The target is a branched-chain amino acid aminotransferase from Bacillaceae, and the sequence shown may be only one domain of it. Enzymes of this name move amino groups to and from leucine, isoleucine and valine. The binder is a 63-residue minibinder. Structures and outcomes alike were computed, not measured: each binding change reflects how a structure prediction model scored that variant's interface.

Target sequence: MLTAEIKKLLEQKPIKLFNEEKEYAITNSLISPEEINEVMPSQLRWTDLYIERGNKETEEFLGEETTSFLQEKISYLRSNQQEFLYLASKWFENIEIEGIILEKNDVFHTYDIIFGLKKQKKYGDQLRKILSEKFPLEAKYSILFNGNDGLWDINLPISYLNGFSEDMTIEEVLSHSYQFLFKMVVDLENNR

Starting binder sequence: MRKLRLTKENIEYLKENYPAVIENLKKRGVEIEEIEPEDDEDYPNVTNPIQLMRYIRRFLFRK

The predicted pose of the binder on its target:
């Protein structure tokens, strides 16, 4: 599945790739490095991003934001504990994710992402193995398989990811999360 | 009509502790379907409001 999405990108000329897709394409012998016309900076990835603020206790819609909102610090969510962000982009869809919800977890004092991963139930053992290798024992994460929807409901405390800092902007956290999720999906497909 | 499938225990917990969520689900055209737990599926813990609310939230943003 991921290979098919990357091949679609390579059909567009000039070939412009972000780092994650570039590294995948080279590693899987889909292109050579000299065939790439431009390597895009991560800040340009999110031009199609849909941003919605919501209320954690009522599920009330609080507003849609423009991409300028990505310049806010991630600590916005600590200062606005009642809020979550819903973030959707074609880039998540390309890695079989329906978009992500980003929120502060005040019980465990982490910033968490919540998302659906469109993978079959048979990936469960591989998914648990990958996550156990990436997160420390004290990290509180969860996966729930939803057979009616054919996907995994996943909650991850991204505060534990290497390089995470509360000084990061929402854009930096989003790009950092995407990098992790991209690698996770690559590992799932390679280790089936 | 989209059907959010919840156990009886999840529904009772929502009605008691988060009635505004029930109201907003109705406004969004979401029908709650009570189900019996199945061995091959995972369900939110009834005493973990964060887990239950995240489960509902993810359902609401499904495309």
């Amino acid at each position: 599945m991921l290979t098919a999405e990357i091949k679609k990108l390579l059909e567009q000329k000039p070939i412009k790739l972000f780092n994650e897709e570039k590294e995948y394409a080279i590693t899987n012998s889909l292109i050579s490095p000299e065939e790439i016309n431009e390597v895009m900076p991560s800040q340009l990835r999110w031009t199609d991003l849909y941003i919605e603020r919501g209320n954690k206790e009522t599920e009330e819609f609080l507003g849609e934001e423009t991409t300028s909102f990505l310049q806010e610090k991630i600590s916005y969510l600590r200062s606005n504990q009642q809020e979550f962000l819903y973030l959707a982009s074609k880039w998540f869809e390309n890695i079989e994710i329906e978009g992500i919800i980003l929120e502060k977890n005040d019980v465990f004092h982490t910033y968490d992402i919540i998302f659906g991963l469109k993978k079959q139930k048979k990936y469960g053992d591989q998914l648990r193995k990958i996550l156990s290798e990436k997160f420390p024992l004290e990290a509180k994460y969860s996966i729930l398989f939803n057979g009616n929807d054919g996907l995994w409901d996943i909650n991850l405390p991204i505060s534990y990811l290497n390089g995470f800092s509360e000084d990061m902007t929402i854009e930096e956290v989003l790009s950092h999360s995407y990098q992790f999720l991209f690698k996770m999906v690559v590992d799932l497909e390679n280790n089936r | 009509m989209r059907k959010l499938r919840l156990t009886k225990e999840n529904i009772e917990y929502l009605k008691e502790n988060y009635p505004a969520v029930i109201e907003n689900l109705k406004k969004r055209g979401v029908e709650i379907e009570e189900i019996e737990p199945e061995d091959d599926e995972d369900y939110p813990n009834v005493t973990n409001p964060i887990q239950l609310m995240r489960y509902i939230r993810r359902f609401l943003f499904r495309k």

The site is a patch of strands and loops on the target. Acidic residues (Glu52, Glu57, Glu59, Glu60, Glu98, Glu103, Asp149, Asp153) surround greasy and aromatic ones (Phe84, Tyr86, Ile101, Ile114, Phe115, Leu144, Leu151), and a loop at Gly147 and Asn148 lies to one side. The starting binder met it mainly with its second and third helices. Each variant was built on the incumbent, the best-ranked design so far, and replaced it only if predicted to bind better.

The Met53 to Gln, Arg54 to His variant was predicted to bind the target better than the starting design, and it became the incumbent. Both mutations sit on helix 3. Met53 had rested against the target's Glu57, whereas Gln53 hydrogen-bonded to the backbone of Lys56, a partner that suits a polar side chain. Arg54 had formed salt bridges with Glu103 and Asp112; His54 kept only its contact with Ile114. The pose also shifted, and binder Arg5 gained hydrogen bonds to Asn148, so the gain could not be assigned to either mutation.

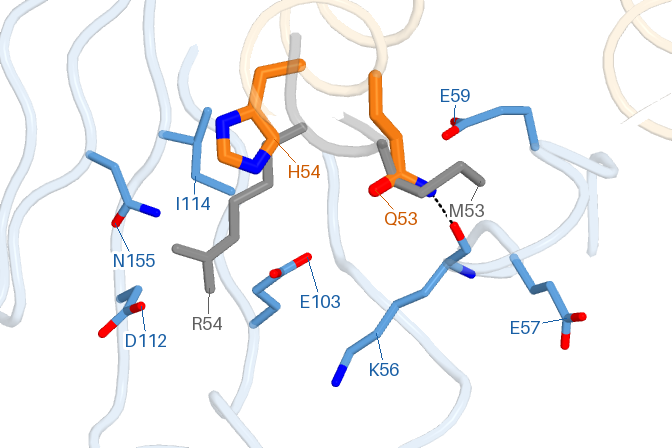
Close-up of Arg54 to His and Met53 to Gln, with the old side chains gray, the new ones orange and target residues including Lys56, Glu103 and Ile114 blue. Throughout, dashed lines are the polar contacts of just the one model drawn; a bond that most other predictions lack is treated as absent in the text.

Entry — Glu41 to Trp, Arg57 to His and Arg62 to Ala, binder against the target: a large predicted regression from the incumbent, which stayed in place. On helix 3, Arg57 had bridged Glu59 and Glu103, hydrogen-bonded to the backbone of Lys56 and lain against Phe84 and Ile101. Arg62 had paired with Glu98 and Asp149, and the backbone of Glu41 had bonded to Lys121. The model could not place the variant confidently, so its new contacts are unknown. Losing positive charge beside so many acids probably hurt, but the three mutations were not separated.

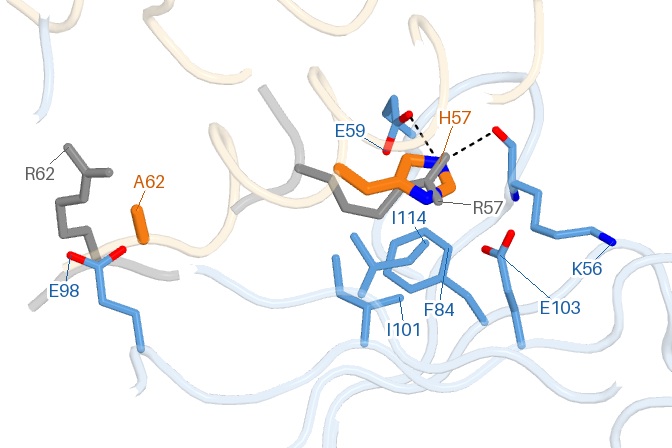
Close-up of Arg57 to His and Arg62 to Ala, with target residues including Glu59, Glu98 and Glu103.

Status of Arg5 to Glu, Arg58 to Lys and Phe61 to Lys: predicted affinity greatly diminished versus the incumbent, which was kept. Arg5, on strand 1, had hydrogen-bonded to Asn148. On helix 3, Arg58 had bridged Glu98, Asp149 and Asp153, while Phe61 had stacked its bulk against Glu52, Phe84 and Tyr86. Again no reliable pose emerged. Lys58 at least preserved the charge; Lys61 gave up an aromatic ring next to aromatic neighbors, which may have cost more, though the set was tested only together.

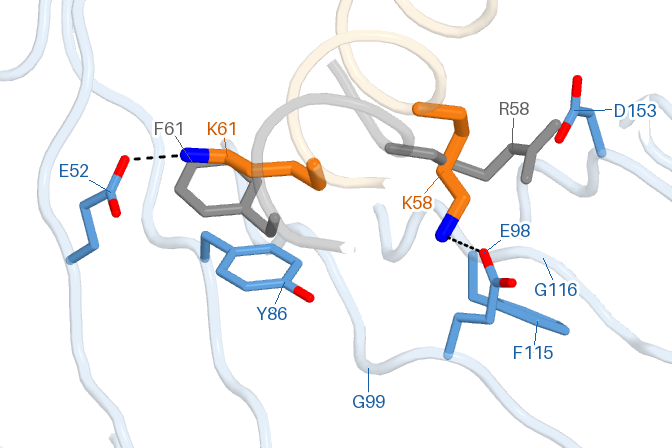
Close-up of Arg58 to Lys and Phe61 to Lys, with target residues including Glu52, Tyr86, Glu98 and Asp153.

When Asp42 to Ser and Arg57 to His were introduced, what we saw was much looser predicted binding, and the incumbent stood. Asp42, in the loop before helix 3, had only grazed Lys121 and Phe145. Arg57 still held its bridges to Glu59 and Glu103 and its bond to the Lys56 backbone. The variant's placement was too uncertain to show what His57 did. Since Asp42 had so little to lose, suspicion falls on position 57, where histidine is shorter and usually uncharged.

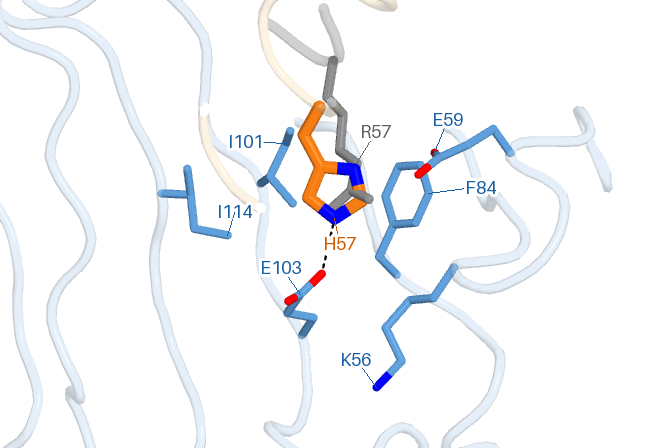
Close-up of Arg57 to His, with target residues including Lys56, Glu59, Phe84 and Glu103.

Put simply, Asn45 to Ser with His54 to Arg made this binder stick to the target less tightly, by prediction, and it was not adopted. Arg54 recovered the salt bridges to Glu103 and Asp112 and still touched Ile114. Asn45, in the loop, had hydrogen-bonded to Asn148; the shorter Ser45 made no lasting contact. Arg5 and Pro44 also lost hydrogen bonds to Asn148 and Gly147. The recovered charge pairs apparently did not make up for the weakened hold on that loop.

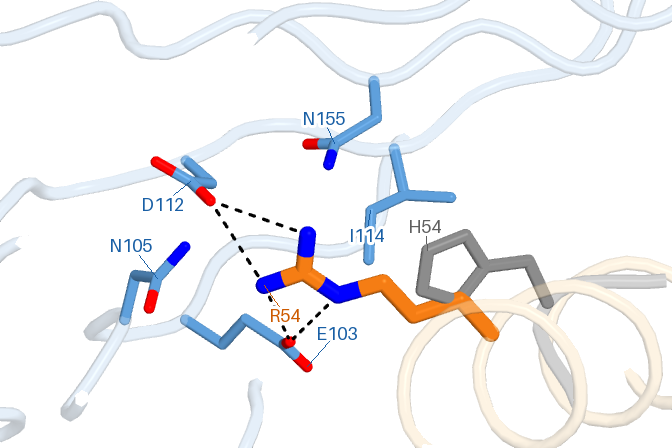
Close-up of His54 to Arg, with target residues including Glu103, Asp112, Ile114 and Asn155.

Mutant: His54 to Ile, Arg57 to Trp; classification: strongly affinity-reducing, as predicted, with the incumbent unchanged. His54 had lain on Ile114, and Arg57 had held Glu59, Glu103 and the Lys56 backbone. The model gave no trustworthy placement afterward. Tryptophan offers bulk for Phe84 and Ile101 but no charge for the two glutamates, a likely handicap, although Ile54 changed at the same time.

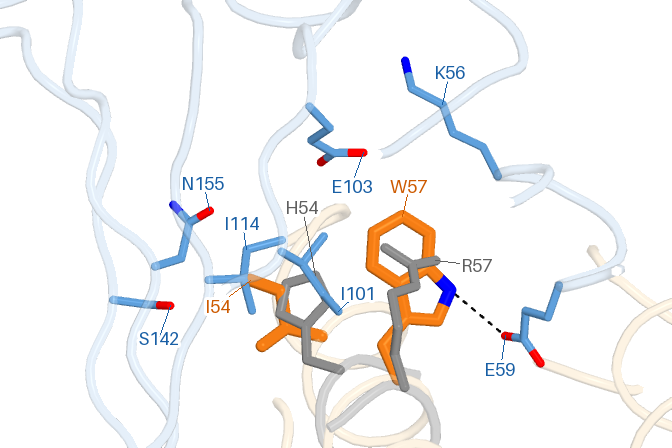
Close-up of Arg57 to Trp and His54 to Ile, with target residues including Glu59, Ile101, Glu103 and Ile114.

The Glu41 to Met, Arg57 to Asn, Phe61 to Asp variant was predicted to bind the target far worse, so the incumbent remained. It removed the backbone bond from Glu41 to Lys121, the charge pairs of Arg57, and the contacts of Phe61 with Glu52, Phe84 and Tyr86, with no dependable pose to show replacements. Asp61 would have put a negative charge near Glu52 where a ring had been, a poor match on both counts, but the shares of the three mutations cannot be told apart.

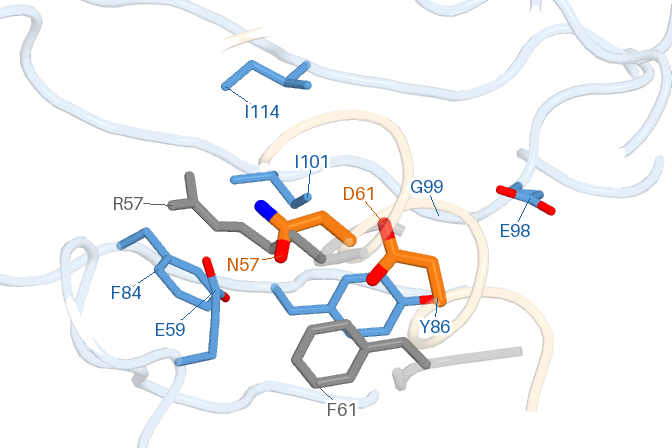
Close-up of Arg57 to Asn and Phe61 to Asp, the variant laid onto the earlier design's pose, with target residues including Glu59, Phe84 and Tyr86.

Entry — Arg5 to Ile, Val46 to Leu and Gln51 to Asn, binder against the target: a predicted regression from the incumbent, which was retained. Ile5 still touched Asn148 but lost both hydrogen bonds that Arg5 had made there. Val46, in the loop, had contacted Asn146 and bonded to Asn148 through its backbone; Leu46 held nothing steadily. Gln51, on helix 3, had hydrogen-bonded to Asp153 and touched Leu144, whereas Asn51 did neither, perhaps because it is shorter. The losses were spread over all three positions.

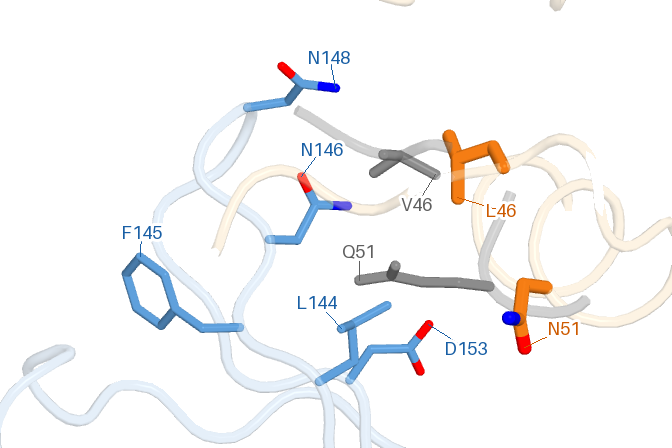
Close-up of Gln51 to Asn and Val46 to Leu, with target residues including Leu144, Asn146, Asn148 and Asp153.

Status of Ile35 to Lys, Val46 to Ser and Phe61 to Leu: predicted affinity diminished versus the incumbent, which carried on. Position 35 only brushed Asn148 before and after. Ser46 lost the contacts of Val46 with Asn146 and Asn148. Leu61 reached Tyr86 and Ile101 but no longer Glu52 or Phe84, so a greasy side chain without a ring seemed a weaker fit here. Arg5 also lost its bonds to Asn148, which blurs the cause.

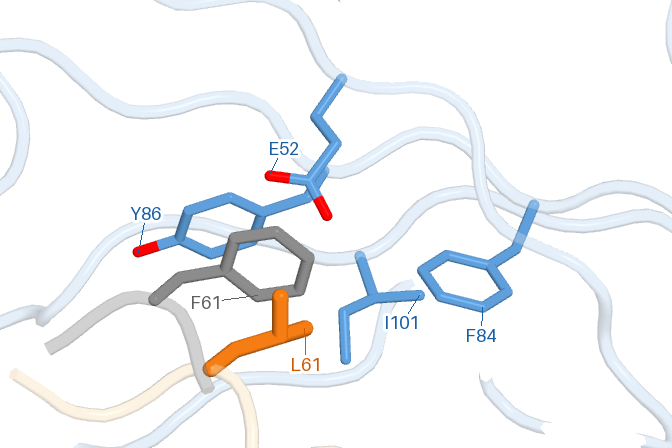
Close-up of Phe61 to Leu, with target residues Glu52, Phe84, Tyr86 and Ile101.

With Arg5 to Gln, Asn24 to His and Tyr55 to Trp introduced, what we saw was much looser binding in the prediction, and the incumbent held. Arg5 had bonded to Asn148. Asn24, on helix 2, had hydrogen-bonded to the backbone of Thr58 and touched Glu60. Tyr55, on helix 3, had lain against Asn146, Asn148 and Asp149. The larger Trp55 may have crowded that spot, but the model settled on no clear pose, and nothing singled out one mutation.

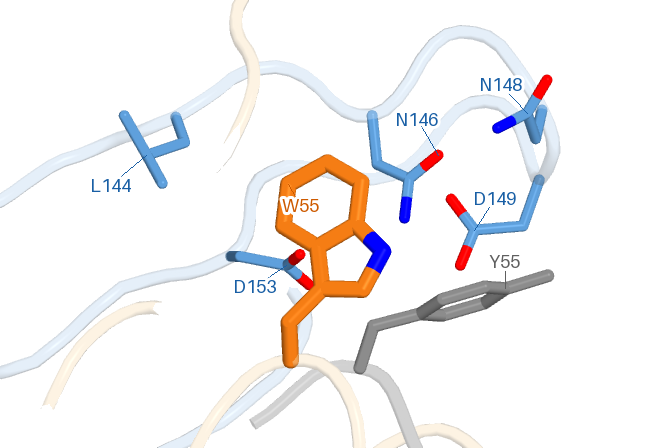
Close-up of Tyr55 to Trp, with target residues including Asn146, Asn148 and Asp149.

Put simply, Val21 to His, Tyr55 to Asn and Lys63 to Asn made this binder stick to the target much less tightly, according to the prediction, and the incumbent was kept. Val21, on helix 2, had nestled against Thr58 and Glu59, and Tyr55 against Asn146, Asn148 and Asp149; Lys63, near the end of the chain, had no lasting contact. The new pose was unreliable. Asn55 gave up the tyrosine ring, a plausible cost, but His21 could equally have contributed.

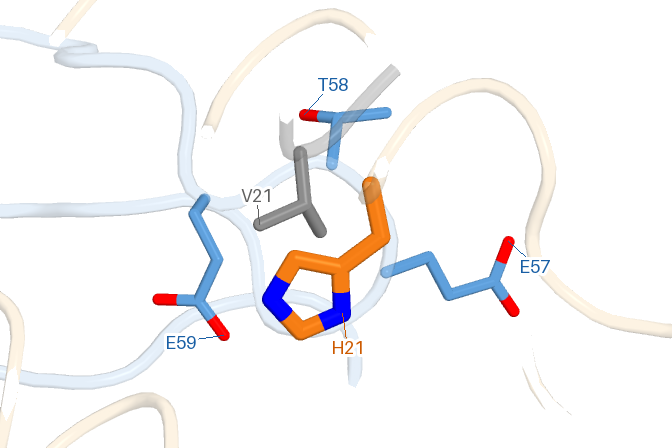
Close-up of Val21 to His, with target residues Glu57, Thr58 and Glu59.

Mutant: Tyr18 to Arg, Ile50 to Gln, Phe61 to Trp; classification: affinity-enhancing, as predicted, and the new incumbent. Trp61 kept Phe84 and Tyr86, extended to Gly54, Glu59 and Glu60, and hydrogen-bonded to Glu52, which fits a large ring that can also hydrogen-bond. Gln50, on helix 3, gained a hydrogen bond to Asn105 where Ile50 had no steady contact. Position 18 only skimmed Glu57 either way. The pose shifted and Arg5 lost its bonds to Asn148, so credit stays with the set.

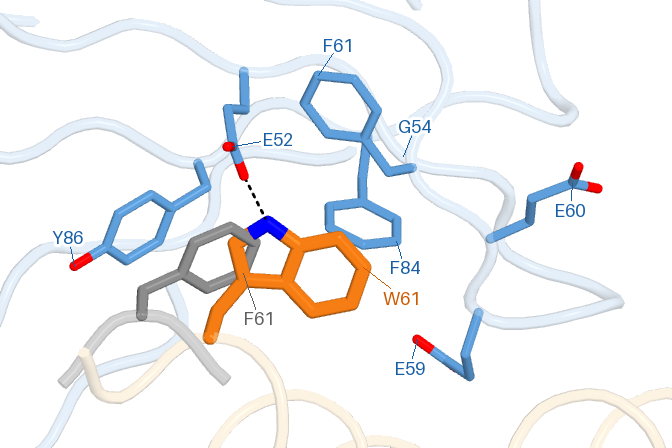
Close-up of Phe61 to Trp, with target residues including Glu52, Gly54, Phe84 and Tyr86.

The Tyr43 to Gln, Gln53 to Ala variant was predicted to bind the target about as well, and the incumbent was kept. Tyr43, in the loop, had only skimmed Asn148, and Gln43 made no steady contact. Ala53 lost the hydrogen bond to the Lys56 backbone and merely grazed Glu59. Trp61 also lost its bond to Glu52 while gaining contact with the target's Phe61. The bond from Gln53 may therefore be worth little, unless another change masked its loss.

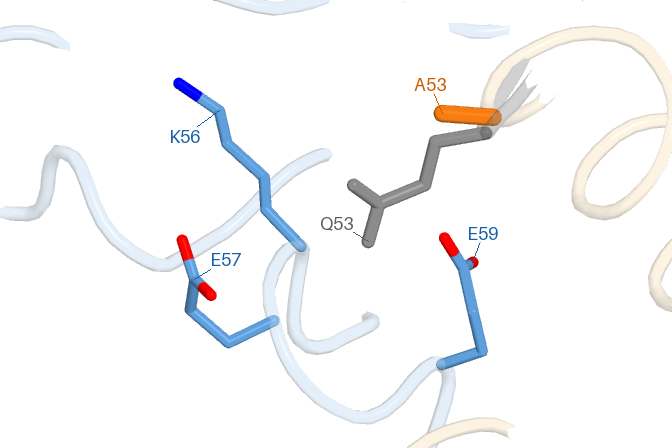
Close-up of Gln53 to Ala, with target residues Lys56, Glu57 and Glu59.

Entry — Arg57 to Val and Lys63 to Val, binder against the target: a large predicted regression from the incumbent, which stayed. This time the contacts could be read. Val57 still lay on Glu59, Phe84 and Ile101 but lost the salt bridges to Glu59 and Glu103. Val63 lost the bridge that Lys63 had come to make with Glu52. Greasy contact alone seemingly could not replace positive charge here, though both positions lost it together.

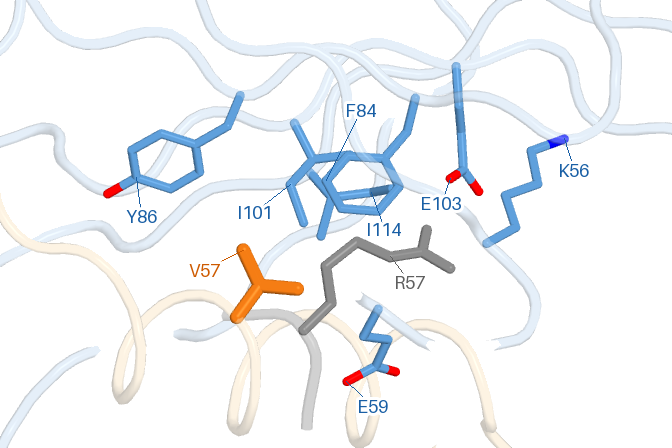
Close-up of Arg57 to Val, with target residues including Glu59, Phe84, Ile101 and Glu103.

Status of Arg5 to Lys and Val46 to Ile: predicted affinity improved over the incumbent, and both mutations were carried forward. Neither made much direct contact: Lys5 touched Asn148 more lightly than Arg5 had, and Ile46 just reached Leu144. Nearby, Asp40 gained a hydrogen bond to Asn148 and Asp42 a backbone pairing with Gly147, while His54 and Trp61 each lost a hydrogen bond. The contacts do not clearly explain the gain.

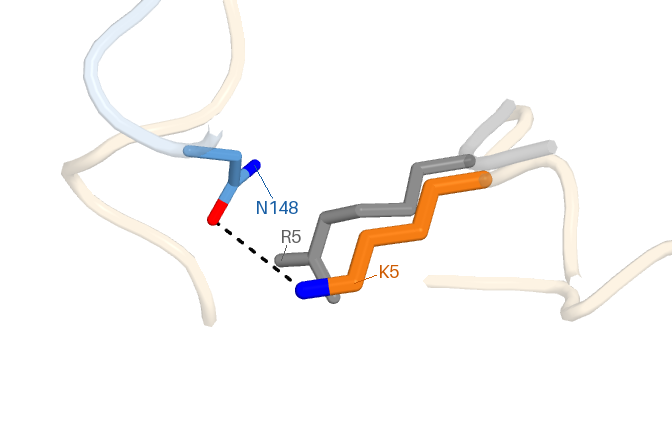
Close-up of Arg5 to Lys, with target residue Asn148.

When Leu25 to Ile, Glu41 to Pro and Asn45 to Asp were introduced, what we saw was tighter predicted binding, and this variant became the incumbent. Position 25, on helix 2, and position 41, in the loop, had no steady target contact before or after, and position 45 only skimmed Leu144 both times. Elsewhere, Arg58 gained contact with Leu151. Proline may have stiffened the loop, but the contacts leave the result largely unexplained.

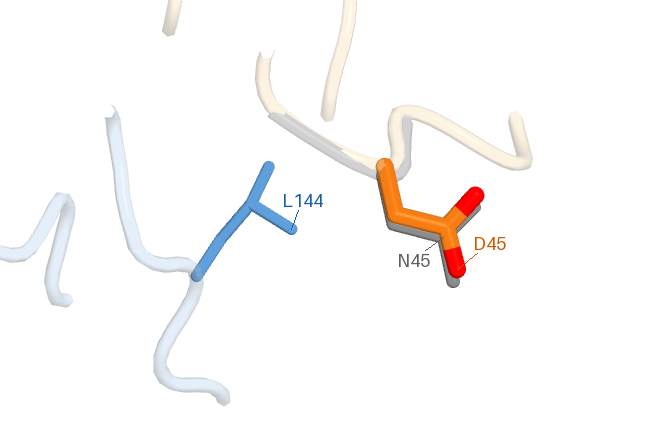
Close-up of Asn45 to Asp, with target residue Leu144.

Put simply, His54 to Arg with Trp61 to Arg made this binder stick to the target less tightly, in the model's prediction, and it was set aside. Arg61 bridged Glu52 and Glu59 and still touched Phe84 and Tyr86, but lost Gly54 and Glu60. Arg54 kept Ile114 and met Asn155 without the hydrogen bond His54 had made to Glu103. Lys63 also lost its bridge to Glu52, possibly because Arg61 now competed for that acid.

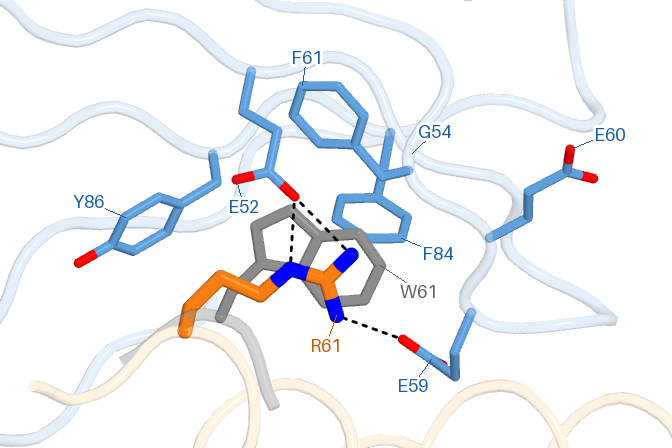
Close-up of Trp61 to Arg, with target residues including Glu52, Glu59, Phe84 and Tyr86.

The overall best was thus the variant that brought in Ile25, Pro41 and Asp45 on top of the earlier gains. It was predicted to bind far better than the starting design.

Final binder sequence: MRKLKLTKENIEYLKENRPAVIENIKKRGVEIEEIEPEDDPDYPDITNPQQLQHYIRRFLWRK

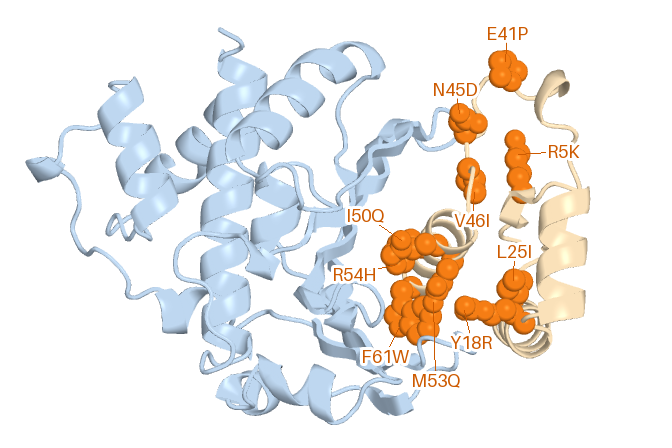
The whole final complex, target pale blue and binder pale orange, with the side chains that differ from the start shown as orange spheres.

What the predictions favored for this target was a basic, partly aromatic third helix. Position 57 carried the clearest lesson: arginine met Glu59, Glu103, the Lys56 backbone, Phe84 and Ile101 at once, and every set that replaced it, with His, Trp, Asn or Val, fell far. Position 61 favored a large aromatic side chain over Phe84 and Tyr86; Trp arrived with a gain, while sets carrying Leu, Lys, Asp or Arg there lost ground. Arg58, Arg62 and Lys63 supplied positive charge to Glu98, Asp153, Asp149 and Glu52, and are best left basic, though none was tested alone.

Other positions were more forgiving or less certain. Position 53 accepted Gln or Ala about equally. At 54, His came in with a gain, and sets returning to Arg or trying Ile did worse, so an extra charge there is not an obvious benefit. On helix 2, Val21 and Asn24 suited Thr58 and Glu59, and their replacements appeared only in failing sets, as did those of Tyr55. The loop from 40 to 46 should keep its hold on Gly147 and Asn148, but why its later changes helped remains open. The main things to avoid are stripping positive charge from helix 3 and trading the ring at 61 for a small, acidic or purely charged side chain.